Engineer: The target is a bacterial DinB family protein.

Target sequence: MSMLPMLKRLLHHDLWANRRAIDMSRALPEESERCRKLMAHILTSKKMWLGRIHDTPDGKLDSWPDLSWNEVEDLLAEMNLAVPAYLDSLTEDDMPRVISYVNPKGMHISVRLGDILTHSMLHGQYHRAQVASSVREAGGEPVMTDLIVMAIGELKAEQGG

Starting minibinder: NSEEADELAEEIISMQEELYIMAEAYFERYENGEDDIDGEEFEESIEEINELLQEIYEKVQEYMKLASS

Analyst: The structures and every effect on binding are computed predictions, not measurements.

Engineer: Does Q54→E in the binder leave binding intact?

Analyst: No, it is predicted to impair binding. Q54, in the second helix, only grazes target M6, and with glutamate there is no reliable pose. A charge beside methionine may be unwelcome, though such faint contact explains little.

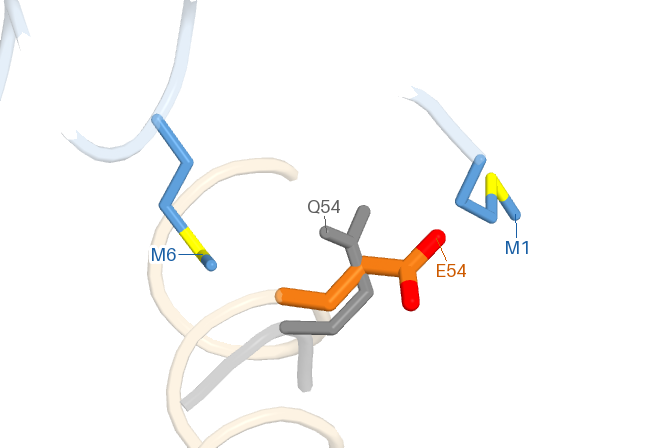
Q54→E near target M1 and M6, with the old side chain gray, the new one orange and target residues blue. The close-ups each come from a single predicted structure, whose polar contacts are dashed; the description keeps to bonds found in a majority of the models.

Engineer: Is binding worse or better with L53→A?

Analyst: Worse, in the prediction. L53, also in the second helix, rests against target M6 and L10, and the alanine variant has no dependable placement. A methyl group is probably too small to cover that hydrophobic patch.

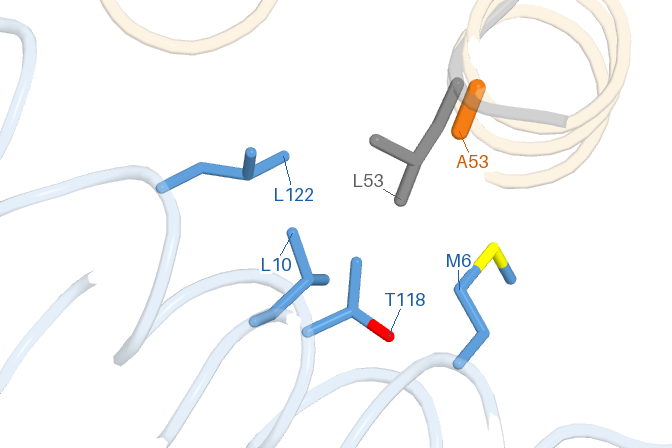
L53→A laid onto the template's pose, beside target M6, L10, T118 and L122.

Engineer: Would ordering I37→L/I46→L give me a better binder than I have now?

Analyst: Yes, a far better one is predicted, and it becomes the template. In the loop between the helices, I37 has no lasting target contact, whereas leucine nestles against target W49, V111 and H119. Position 46, in the second helix, touches target D115 either way. The pose shifts: binder Y26 gains a hydrogen bond to target H119, while binder E31 loses its salt bridge to target R52. A new hydrophobic anchor in the loop is a plausible cause, but neither mutation appears alone.

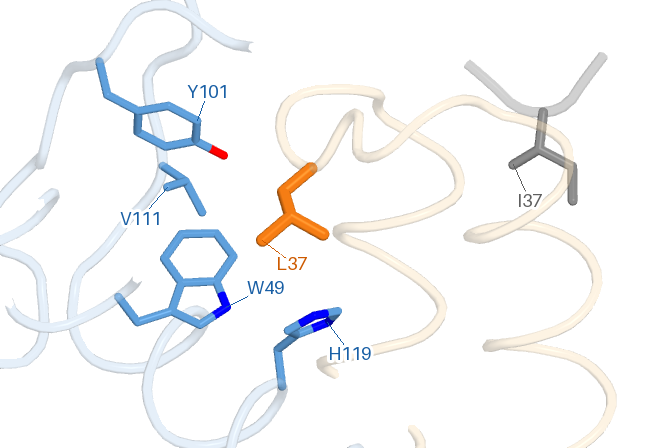
I37→L, with the old binder laid onto the new pose, by target W49, Y101, V111 and H119.

Engineer: What happens to binding with Q54→E on this template?

Analyst: It likely drops sharply. Q54 now lies against target M1 and M6, and glutamate again leaves the pose uncertain. Both results suggest that these methionines prefer an uncharged neighbor.

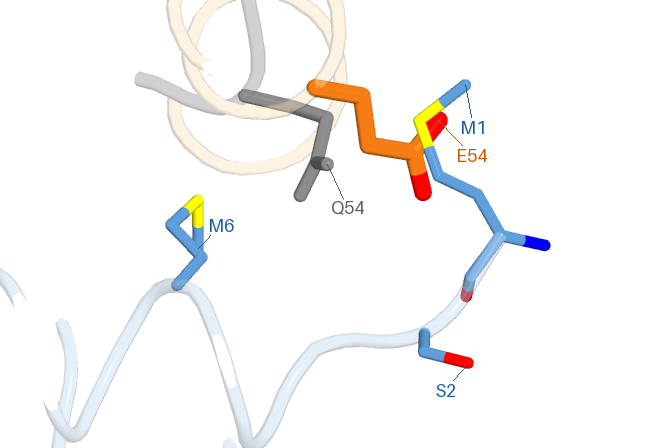
Q54→E laid onto the template's pose, near target M1, S2 and M6.

Engineer: Does L37→T/A67→Y leave binding intact?

Analyst: No, predicted binding suffers badly. The small, polar threonine gives up target W49, V111 and H119 and only brushes M107. Near the binder's C-terminus, tyrosine turns alanine's faint contacts into packing on target L155 and a backbone hydrogen bond with Q159. I suspect the lost loop anchor outweighs that, though the two effects aren't separated.

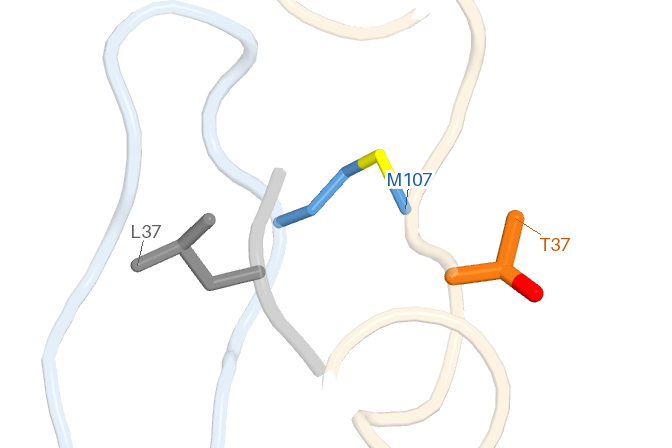
L37→T, with the old binder laid onto the new pose, near target M107.

Engineer: Is binding worse or better with L53→V?

Analyst: The model says much worse. Valine keeps target L10 and picks up L122 but loses M6, and binder N50 loses its hydrogen bond to target T118. As with alanine, a shorter side chain seems unable to span the patch.

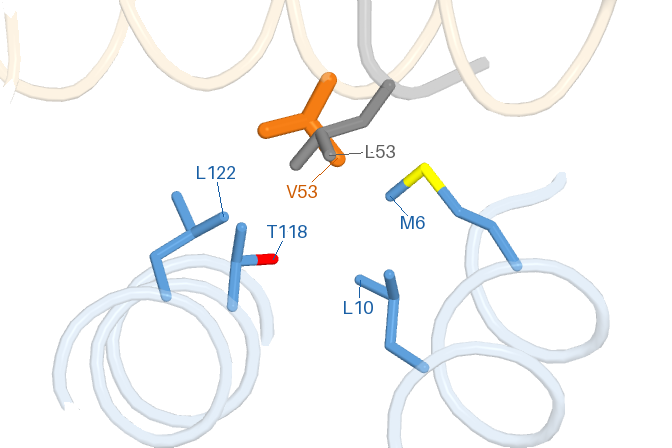
L53→V among target M6, L10, T118 and L122.

Engineer: Would ordering A9→I give me a better binder?

Analyst: No, I'd expect a far worse one. A9, in the first helix, just reaches target I148, and with isoleucine no convincing pose emerges. There may be too little room for a branched side chain.

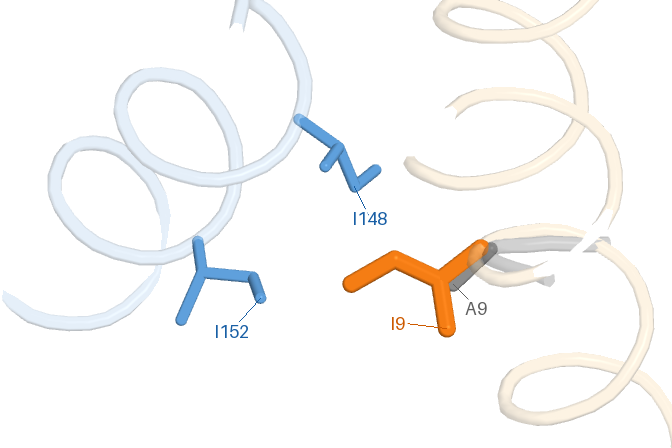
A9→I laid onto the template's pose, beside target I148 and I152.

Engineer: What happens to binding in the Y63→V variant?

Analyst: It likely falls steeply. Late in the second helix, Y63 lies across target I148, I152 and L155, while valine keeps only a glancing contact with L155. The broad ring presumably covers a nonpolar surface that valine cannot.

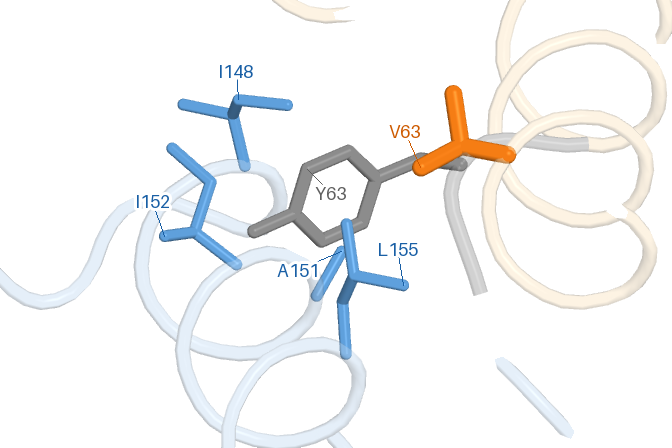
Y63→V facing target I148, A151, I152 and L155.

Engineer: Does I13→M leave binding intact?

Analyst: Yes, and it is predicted to improve it, so M13 joins the template. From the first helix, isoleucine touches target I148; methionine keeps that and reaches M144, probably because it is longer and more flexible. Binder D36 also gains packing against target Y101.

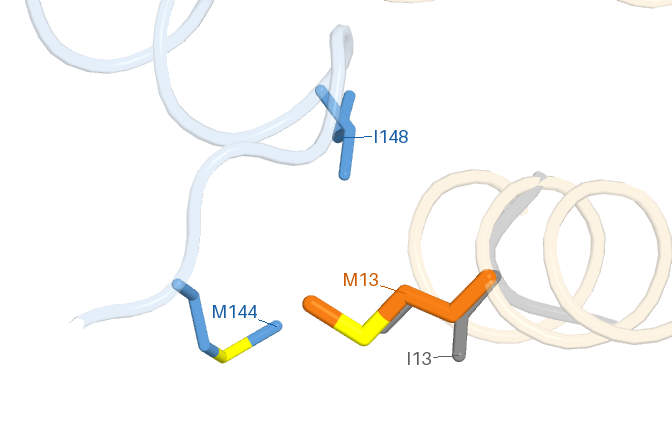
I13→M beside target M144 and I148.

Engineer: Is binding worse or better with I49→V?

Analyst: Worse, as modelled. I49, in the second helix, sits against target L122, which valine hardly reaches. The pose shifts, and binder Y26 loses its hydrogen bond and packing with target H119. That extra carbon may help hold the binder in place.

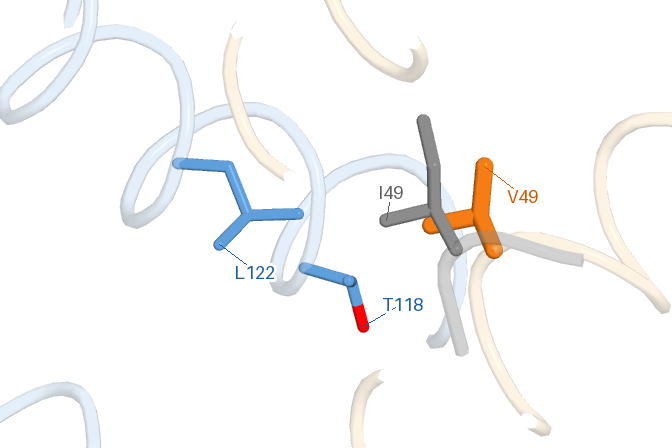
I49→V near target T118 and L122.

Engineer: Would ordering F27→L/Y30→F give me a better binder?

Analyst: No, a worse one is predicted. Both are in the first helix. F27 contacts target H119, L122, H123 and Y126, and leucine loses H119, while position 30 touches H119 with either ring. Binder D36 also loses its hold on target Y101 and I109. The missing ring at 27 could be responsible, but so could the missing hydroxyl at 30.

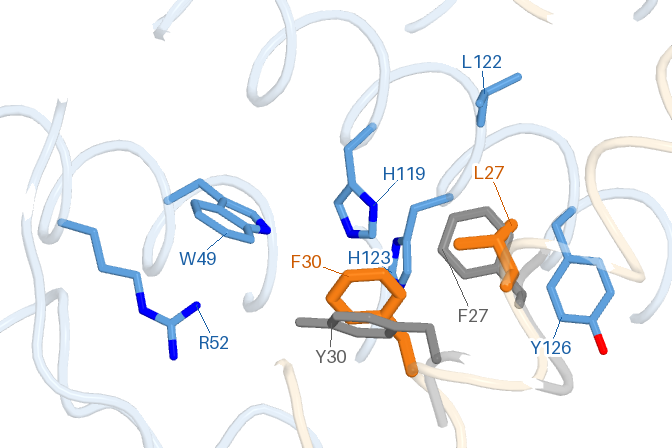
F27→L/Y30→F near target H119, L122, H123 and Y126.

Engineer: What happens to binding in the D36→A/L53→Y variant?

Analyst: It likely goes down a long way, with no trustworthy pose. In the loop, D36 hydrogen-bonds to target Y101 and rests on I109, while L53 contacts target M6, L10 and M121. Alanine cannot make that side-chain bond, and tyrosine may crowd leucine's site. Either could account for the loss.

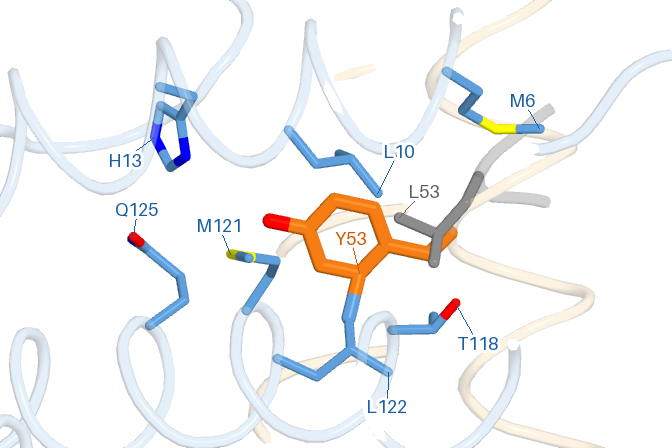
L53→Y amid target M6, L10, M121 and L122.

Engineer: Does Y20→W leave binding intact?

Analyst: No, the predicted damage is large. Both rings, projecting from the first helix, lie against target Q125, but tryptophan lacks tyrosine's hydrogen bond to target D146. Binder A9 and Y26 also lose contact with target I148 and L122, respectively, so the added bulk may disturb how the helix sits.

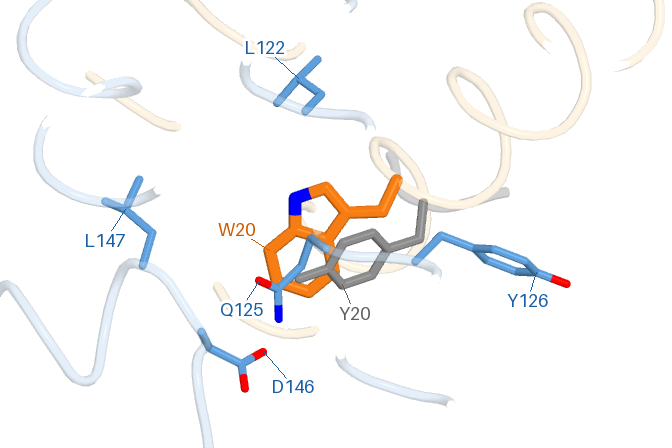
Y20→W, with the old binder laid onto the new pose, near target Q125, Y126 and D146.

Engineer: Is binding worse or better with Q16→E/N50→Q?

Analyst: Better by prediction, and this becomes the template. In the first helix, Q16 touches target D146. Glutamate stays there despite the like charge, adding packing on L147 and hydrogen bonds to the backbone of L147 and I148. In the second helix, the longer Q50 keeps asparagine's contacts with target T118, hydrogen-bonds to D115 and reaches M3. The new bonds plausibly outweigh the repulsion and some lost packing elsewhere, but I can't credit either mutation separately.

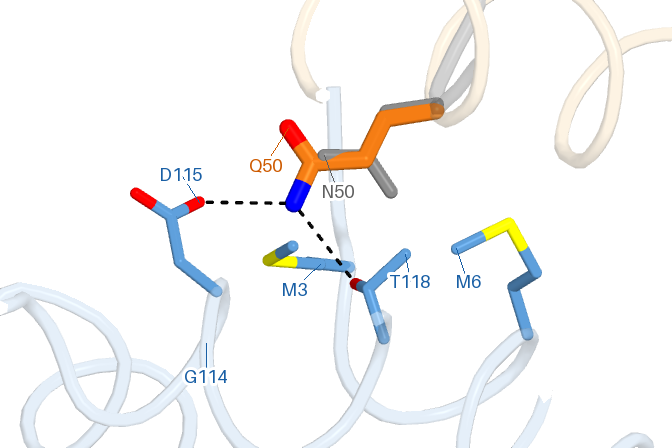
N50→Q among target M3, D115 and T118.

Engineer: Would ordering A9→I/F27→M give me a better binder?

Analyst: No, it is expected to be much worse. Alanine fits against target I148, yet the larger isoleucine only skims it. Methionine keeps target H119 but trades L122, H123 and Y126 for W49, V111 and I116. The pose moves, and binder Y26 loses target H119. A9→I already fared badly alone, so methionine's share is unclear.

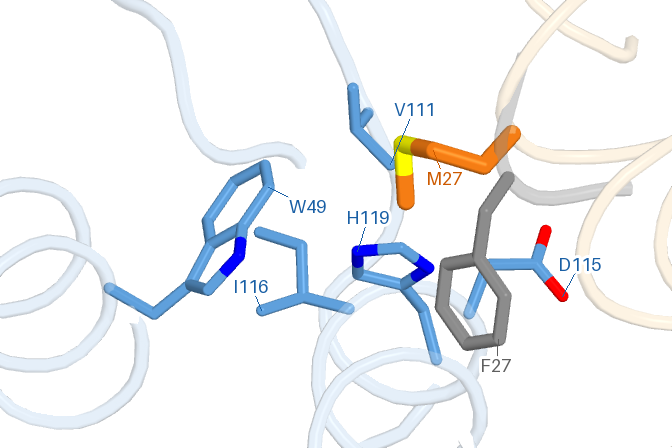
F27→M, with the old binder laid onto the new pose, by target W49, V111, I116 and H119.

Engineer: What happens to binding in the D38→A/S68→A variant?

Analyst: It likely goes down. Loop residue D38 leans on target I109, while alanine makes no steady contact, and binder G33 loses its backbone hydrogen bond to target K105. Position 68, at the end of the second helix, is marginal either way, grazing target L155. A loosened loop is my guess, though the mutations come together.

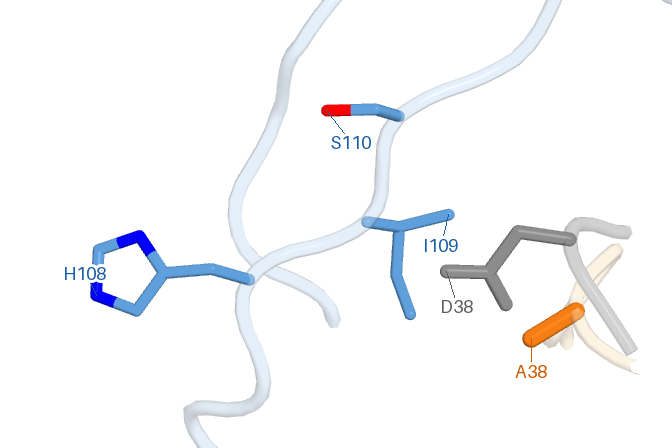
D38→A beside target H108, I109 and S110.

Engineer: Which design is best overall?

Analyst: The one carrying I13→M/Q16→E/I37→L/I46→L/N50→Q. It is predicted to bind far better than the start, with a confidently modelled interface.

Final sequence: NSEEADELAEEIMSMEEELYIMAEAYFERYENGEDDLDGEEFEESLEEIQELLQEIYEKVQEYMKLASS

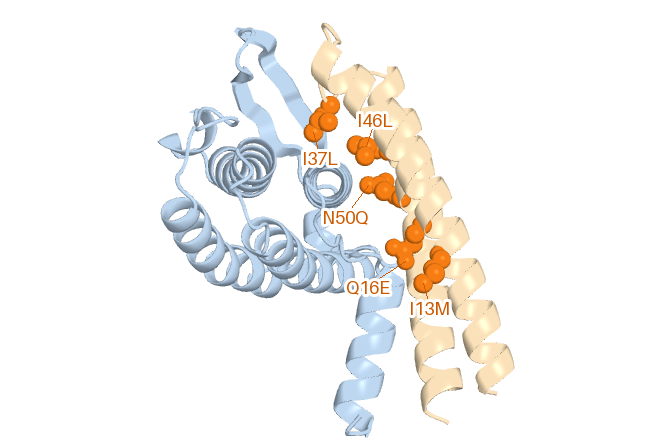
The final complex, with the target pale blue, the binder pale orange and side chains that differ from the start as orange spheres.

Engineer: What does this target want from a binder?

Analyst: The predictions favor well-fitted hydrophobic side chains: binder L37 against target W49, V111 and H119; F27 against H119, L122, H123 and Y126; I49 against L122; and L53 against M6 and L10. Around target I148, they favor a small A9, a flexible M13 and a broad Y63.

Among the binder's polar residues, they favor keeping Y20, Y26 for its bond to target H119, a neutral Q54, and D36 and D38 along the target's strands. They also favor E16 with Q50, bonding to the target's L147 and I148 backbone and to D115 and T118, respectively.

They argue against shrinking binder positions 49, 53 or 63, enlarging 9 or 20, and charging 54. Replacing F27, D36 or D38, or making 37 polar, also looks unfavorable, although that evidence comes only from paired mutations.